Mutating a minibinder against a predicted bacterial nucleotidyltransferase

The target, a predicted bacterial nucleotidyltransferase (possibly one domain of it): MGGGTPDTSNPEFWNGEIDWYSPTEIGEKIYANGSNKTITYLGLEKSSAKLLPAQKTILFTSRASIGDMAILIKAGATNQGFQSFIVNDEMDIYFLYSMGYKIKEFALKNASGSTFLEISKNELGKMDIFIPPTKAEQQAIGEFFRQLDDTIAFHQRELEKYQQLKQVLLDQLFV

The starting 63-residue minibinder: EEVDLEELDDDELMQYLSEEIGFDPASNWVLVPVSEELDEDGNVIAVKQKPRLYDPNDPFFKR

Computed backbone of the complex, before any changes:
């Protein structure tokens, strides 16, 4: 069991030291480094939530919003809307994050539900993914995509600046 | 008691689906190697990975 929600009516379970993510917080940033809600160790113990390892976990949303991802910076927990991936020392985490769109494609193709779309445990377990044989190759590919991601982020910020400028000028010209 | 699902936030909805109606639980995964792709000279060029349930106490996952 990978995620859980401590009893929301028990204040002893909340506002502690453990980050607790929901799917809506994931997808805009590469890294998850803090959550809107936190839980206590008692909340973790008294729920199905599990503590996920820092810098070795990709949070992967599996319900409501399928396939949004982030790399977990600090150890933390999630609600039930995740099917997260943990790496061992033989896999580079940024490489796996960059390959995450293939996991998302599989999940979307195999998701089910008419009211609430999800990828089931049994369907996700059927996935095949092919990776380079060495961590050095994975690291090289991951670094390439890290640099590309940085470039994309820079251009997105520049676009936002010009959109804001245009809106300011429009507001000034049409009083 | 009847619950209006549209009034629940995402966290409350997840709790409701998981605890009240037995919705399929979330899982945590590790990708494990299951086979290798070879070129014509016998060199490994890719490794097929499959998801396996994560158990932090299983020695297989402590590398």
């Amino acid at each position: 069991m990978g995620g859980g929600t401590p009893d929301t009516s028990n204040p002893e379970f909340w506002n502690g030291e453990i980050d607790w993510y929901s799917p809506t917080e994931i997808g805009e940033k590469i890294y998850a480094n803090g959550s809107n809600k936190t839980i206590t160790y008692l909340g973790l113990e008294k729920s199905s939530a599990k503590l996920l390892p820092a810098q070795k976990t990709i949070l992967f949303t599996s319900r409501a919003s399928i396939g949004d991802m982030a790399i977990l910076i600090k150890a933390g927990a999630t609600n039930q809307g995740f099917q997260s991936f943990i790496v061992n020392d033989e896999m580079d985490i940024y490489f796996l994050y960059s390959m995450g769109y293939k996991i998302k494609e599989f999940a979307l193709k195999n998701a089910s539900g008419s009211t609430f779309l999800e990828i089931s445990k049994n369907e996700l377990g059927k996935m095949d993914i092919f990776i380079p044989p060495t961590k050095a190759e994975q690291q090289a590919i991951g670094e390439f995509f890290r640099q590309l991601d940085d470039t994309i982020a820079f251009h997105q910020r520049e676009l936002e600046k010009y959109q804001q400028l245009k809106q300011v000028l429009l507001d000034q010209l049409f009083v | 008691e009847e619950v209006d699902l549209e009034e629940l936030d995402d966290d409350e909805l997840m709790q409701y689906l998981s605890e009240e109606i037995g919705f399929d639980p979330a899982s945590n995964w590790v990708l494990v190697p299951v086979s290798e792709e070879l070129d014509e000279d016998g060199n490994v060029i890719a490794v097929k990975q499959k998801p396996r349930l994560y158990d932090p106490n299983d020695p297989f996952f402590k590398r």

The binder's two strands paired with the target's backbone at Ser84/Ile86 and Ile129/Ile131, covering a hydrophobic patch around target Phe85. Its helix and following loop lay against target Trp20, Arg63, Gln80 and Phe116. All structures here were computed, and every statement about binding rests on a prediction rather than a measurement.

1. M14L with I21E was predicted to be advantageous and became the running best. In the binder's helix, Met14 had rested against target Arg63, Asn79 and Gln80, while the shorter leucine kept only Gln80. Glu21 grazed target Thr115, where isoleucine had had no steady partner. These contacts did not clearly explain the gain.

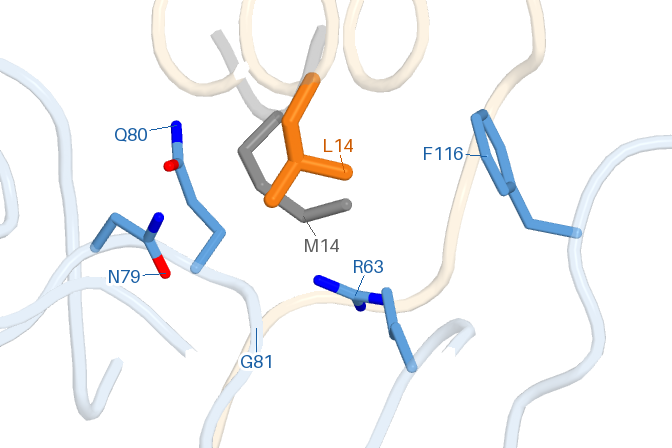
M14L beside target Arg63, Asn79, Gln80 and Phe116, with the old side chain gray, the new one orange and target residues blue. Dashes in these pictures mark polar contacts in a single prediction; the text follows the consensus of the predictions, so the two can differ.

2. E37I with Y54M was expected to hurt badly. Glu37, in the binder's first strand, had lain against target Phe130, and binder Tyr54, in the final loop, against target Ile86. The variant could not be placed reliably. Losing the aromatic cover over Ile86 may have mattered, but neither mutation was tried alone.

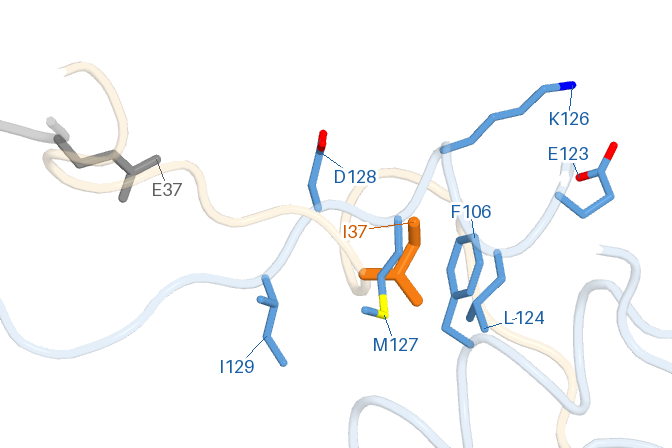
E37I overlaid on the earlier pose, near target Lys126, Met127, Asp128 and Ile129.

3. V44Y plus F61Q was predicted to be severely damaging, leaving no dependable binding geometry. Both sat in binder loops, where Val44 had leaned on target Pro133 and Phe61 had only brushed target Lys56. Tyrosine was perhaps too bulky for the valine's position.

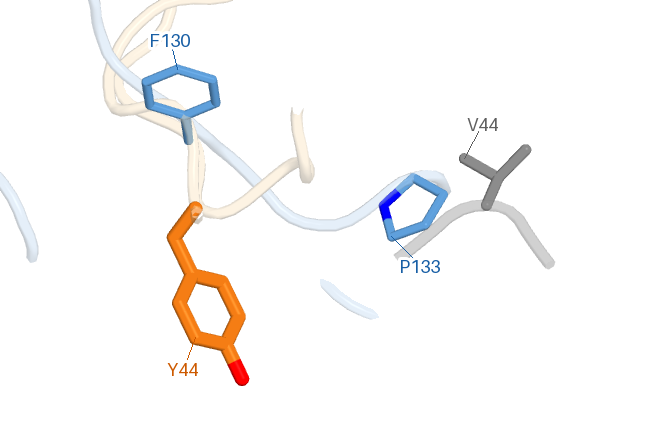
V44Y superimposed on the earlier pose, with target Phe130 and Pro133.

4. L31E and L53E, one in each binder strand, were expected to hurt greatly. Leu31 had nestled among target Phe85, Met91, Leu96 and Ile129, and Leu53 against target Lys121. No convincing complex emerged. Burying a carboxylate among hydrocarbons is costly, making L31E the likelier culprit, though L53E could have contributed.

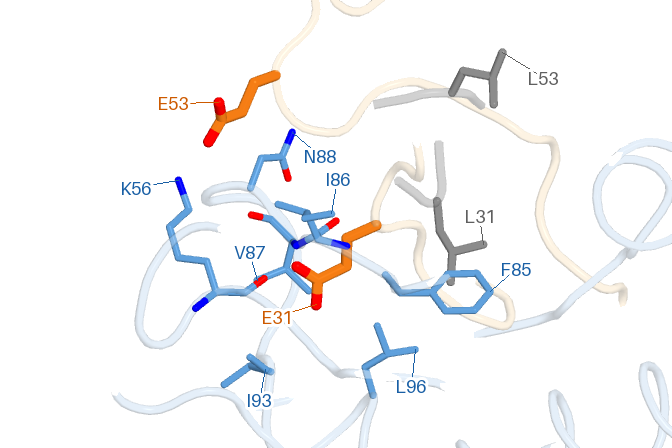
L31E and L53E on the earlier pose, with target Lys56, Phe85, Ile86 and Leu96.

5. D24E with A46K was predicted to be highly damaging, and the binder's placement became uncertain. Its loop residue Asp24 had hydrogen-bonded to the backbone of target Lys121 and, through its own backbone, to target Arg63. Glutamate's extra methylene could have upset that geometry. Alternatively, a long lysine may have fitted poorly where second-strand Ala46 had skimmed target Phe130, Ile131 and Pro133.

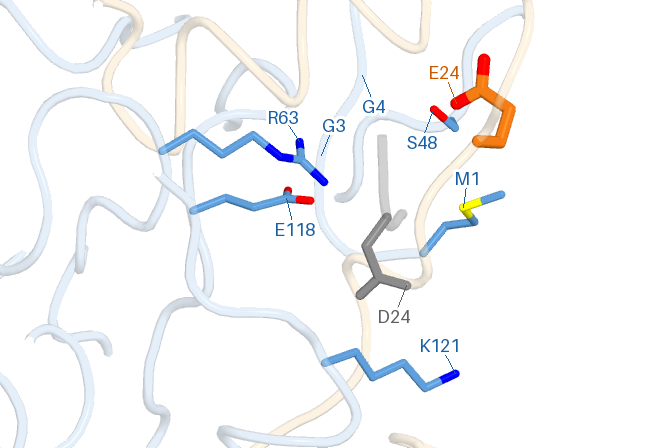
D24E overlaid on the earlier pose, near target Arg63, Glu118 and Lys121.

6. V47A and L53Q, both in the binder's second strand, were expected to hurt considerably. Val47 had paired with the backbone of target Ile131 and touched Pro133, while Leu53 had met target Lys121. No trustworthy pose remained. Alanine favors strands less than valine does, and both mutations removed hydrophobic surface, so either could have been responsible.

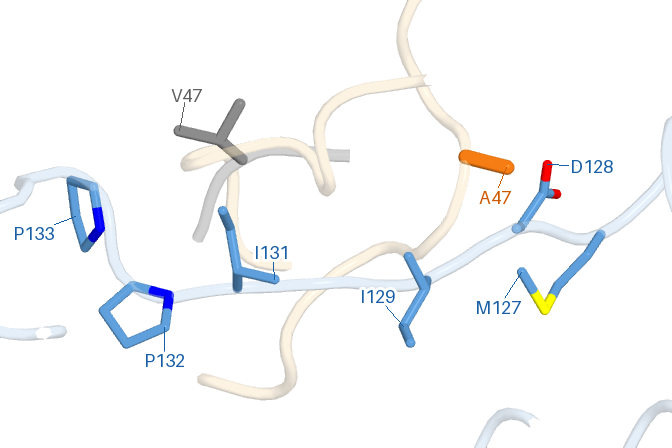
V47A on the earlier pose, with target Ile129, Ile131 and Pro133.

7. E12D together with D24I was predicted to be very damaging, with no settled binding mode. The binder's helical Glu12 had only grazed target Thr8, whereas isoleucine at 24 could not reproduce aspartate's side-chain hydrogen bond to target Lys121. Alongside variant 5, this suggested a preference for Asp24 without isolating it.

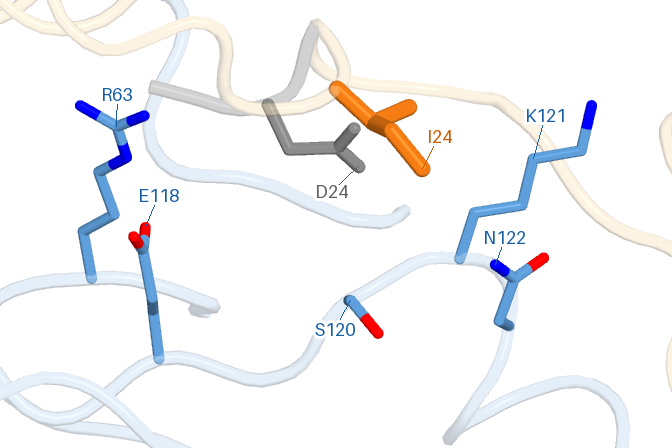
D24I with target Arg63, Glu118 and Lys121.

8. The helix mutations D11N, L17Y and S18R were predicted to be tolerated, but brought no gain and were not kept. Asn11 lost aspartate's contacts with target Trp20, Lys37 and Asn79, including a salt bridge, and Arg18 found no steady partner. Tyr17 exchanged leucine's contact with target Phe116 for hydrogen bonds to target Arg63 and Glu118, while binder Leu5 reached Phe116. The new contacts apparently offset the losses.

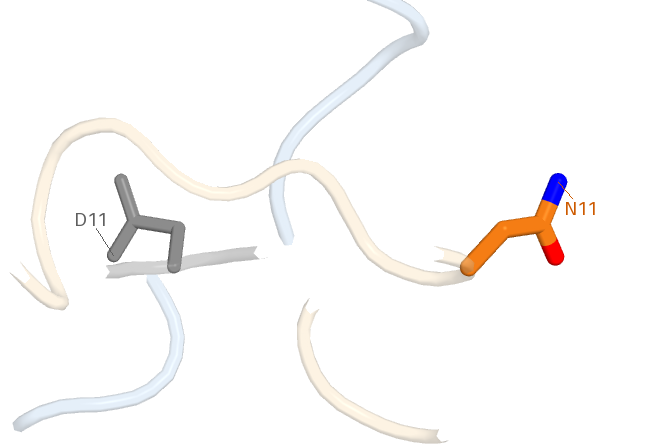
D11N, with the old binder laid onto the new pose and no target residue close enough to draw.

9. K50L with R63K was expected to hurt severely and gave no reliable complex. Lys50, in the binder's second strand, had formed a salt bridge with target Asp128 and hydrogen bonds to the backbone of Lys126 and Met127. Leucine could make none of these. The binder's terminal Arg63 had bonded backbone to backbone with target Asp89, which lysine could also do, so K50L seemed the likelier cause.

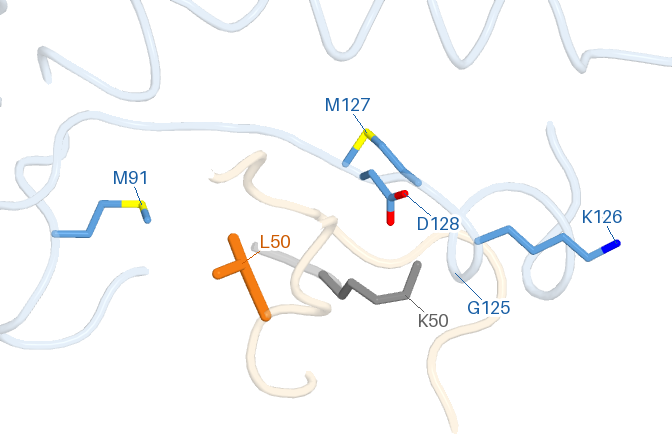
K50L superimposed on the earlier pose, beside target Lys126, Met127 and Asp128.

10. S27V plus Q49Y was expected to help, and both joined the running best. In the binder's loop, Val27 kept serine's contact with target Lys121 and added Gln83. In its second strand, Tyr49 preserved glutamine's backbone pairing with target Ile129 and contact with Ile131, while also reaching Met91. Better hydrophobic coverage from either mutation plausibly explained the gain.

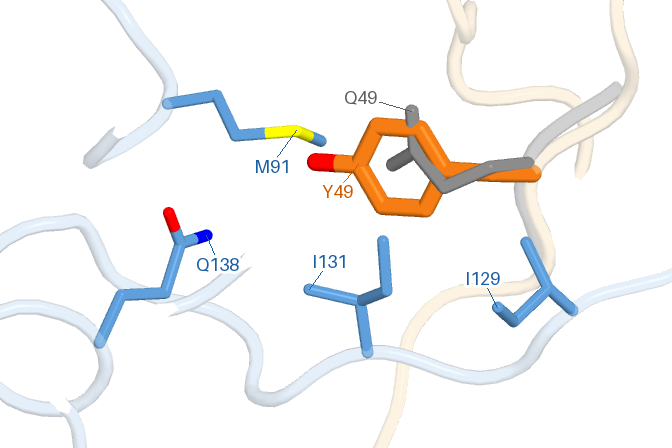
Q49Y among target Met91, Ile129, Ile131 and Gln138.

11. Q15T with F23Q was predicted to be roughly neutral, so the running best stood. On the binder's helix, Thr15 still touched target Thr5 but lost glutamine's hydrogen bond to Gln80. In the loop, Gln23 only brushed target Arg63, where phenylalanine had packed. A new hydrogen bond from binder Ser18 to that arginine may have compensated.

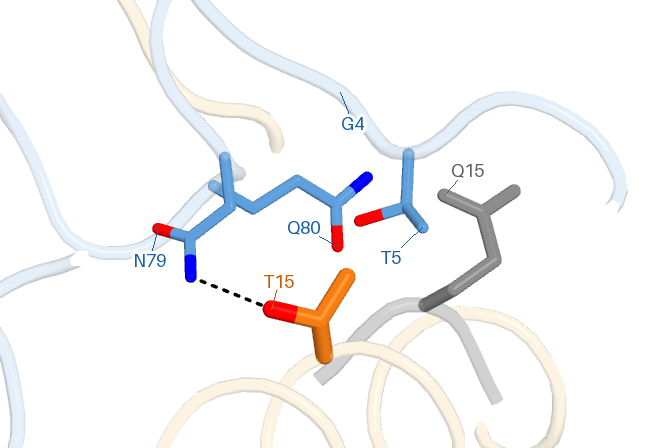
Q15T near target Thr5, Asn79 and Gln80.

12. Combining A46Q, Y54K and R63H was predicted to be strongly damaging, and the pose became unreliable. Binder Ala46 had lightly touched target Ile131 and Pro133, binder Arg63 had grazed target Lys56, and Tyr54 had covered target Ile86. Lysine seemed a poor substitute for that ring, but all three positions had featured in earlier damaging pairs, leaving the cause open.

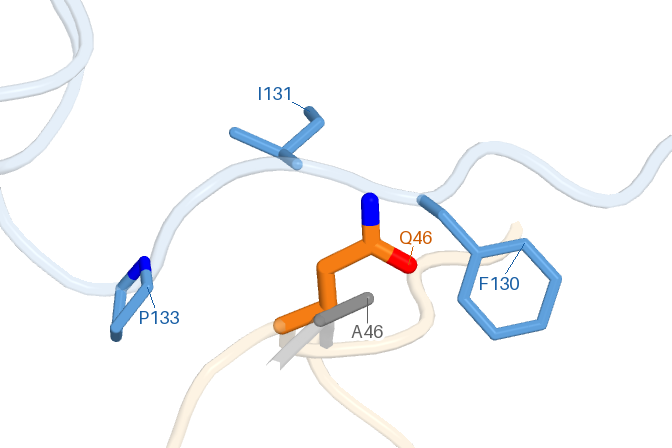
A46Q beside target Phe130, Ile131 and Pro133.

13. W29T with V44L was expected to hurt a great deal, yielding no credible placement. Trp29, in the binder's first strand, had hydrogen-bonded to target Gln83 and filled the space among Phe85, Lys121, Leu124 and Gly125. Threonine was probably far too small to replace it, although altering binder Val44 beside target Pro133 could also have cost something.

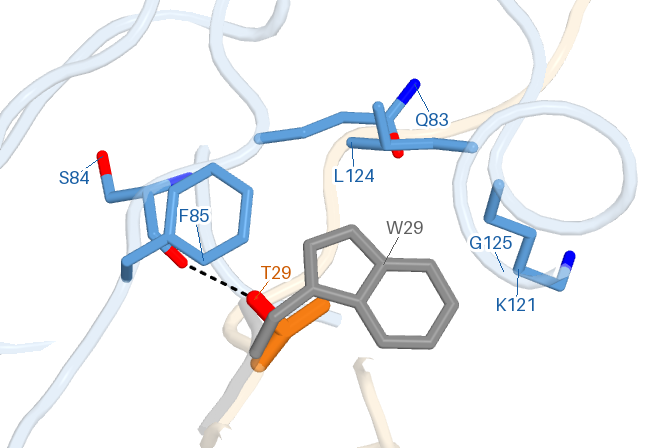
W29T among target Gln83, Phe85, Lys121 and Leu124.

14. The loop mutations F23L and F61D were predicted to be advantageous and were carried forward. Binder Leu23 lay against target Arg63 as phenylalanine had. Binder Asp61 made a backbone hydrogen bond to target Lys56, where Phe61 had lacked a steady contact. Replacing an idle hydrophobic ring with an acid near lysine may have helped, though credit could not be separated.

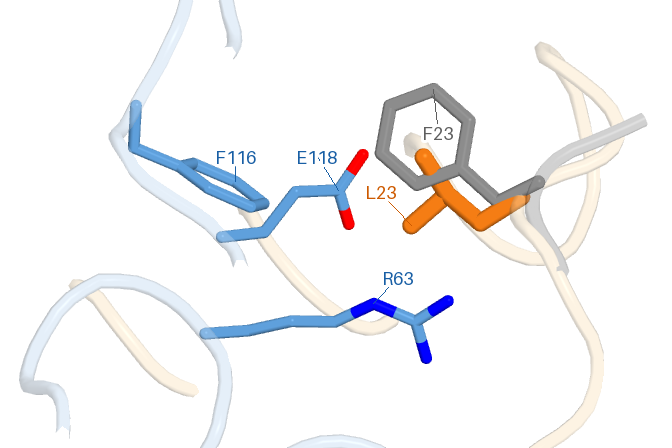
F23L with target Arg63, Phe116 and Glu118.

15. I45V plus K48R, in the binder's second strand, was expected to make little difference and was not retained. Position 45 still skimmed target Pro133. Arg48, like lysine, formed a salt bridge with target Asp128 and lay against Phe130, suggesting that either long, positive side chain suited the spot.

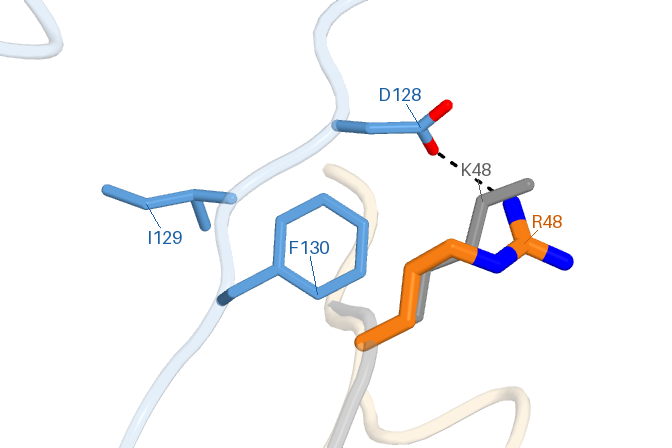
K48R beside target Asp128, Ile129 and Phe130.

16. P25D, A26P and F60I, all in binder loops, were together expected to help and entered the running best. Asp25 kept the contact with target Met1. Pro26 retained alanine's backbone bond to target Gly2 and contact with Gln80, and added Gly3. Ile60 kept a backbone bond to target Asn88 but lost the ring's packing there. Proline may have stiffened the loop favorably, although contacts also shifted elsewhere, with binder Leu23 gaining target Phe116 and Glu118.

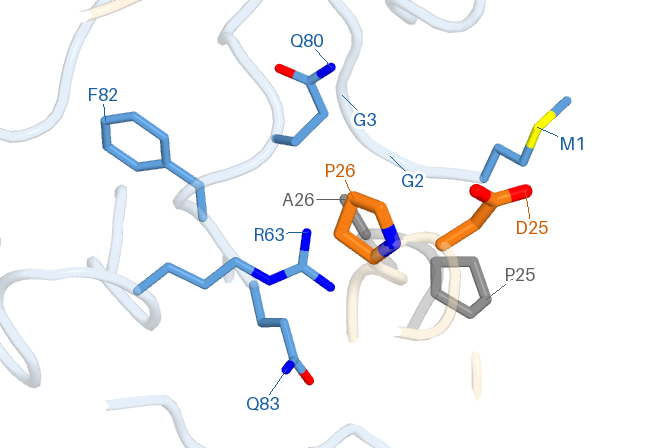
A26P and P25D near target Met1, Gly2, Gly3 and Gln80.

Variant 16 was the best overall and was predicted to bind far better than the start. It carried M14L, I21E, F23L, P25D, A26P, S27V, Q49Y, F60I and F61D.

Its sequence: EEVDLEELDDDELLQYLSEEEGLDDPVNWVLVPVSEELDEDGNVIAVKYKPRLYDPNDPIDKR

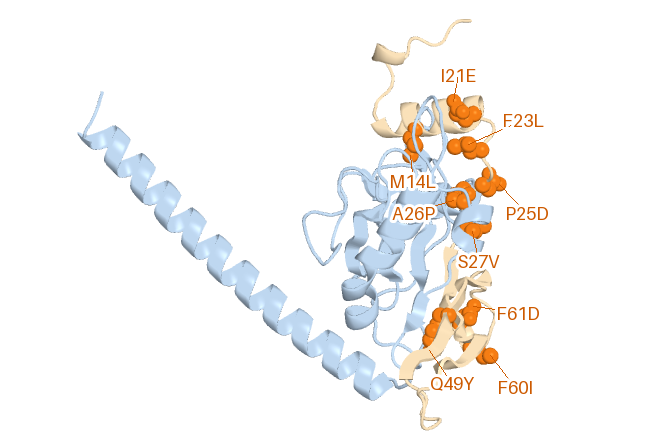
The whole final complex, with the target pale blue, the binder pale orange and side chains that differ from the start as orange spheres.

The predictions favored a binder with two strands paired to the target's backbone and hydrophobic side chains along them: large aromatic Trp29 and aliphatic Leu31 around target Phe85, Val47 beside target Pro133, and Tyr49 reaching target Met91. They also favored positive side chains at binder positions 48 (lysine or arginine) and 50 (lysine) beside target Asp128. In the binder's loops, the preferred combination included Leu23, Asp24, Pro26 and Val27, a compact Val44, Tyr54 over target Ile86, and Asp61 near target Lys56. The helix accepted more varied chemistry.

The predictions argued against charging Leu31, shrinking Trp29 or Val47, neutralizing Lys50, making Leu53 polar, enlarging positions 44 or 46, and replacing Asp24 or Tyr54. Because every variant combined mutations, each of these preferences at a single binder position remained an inference.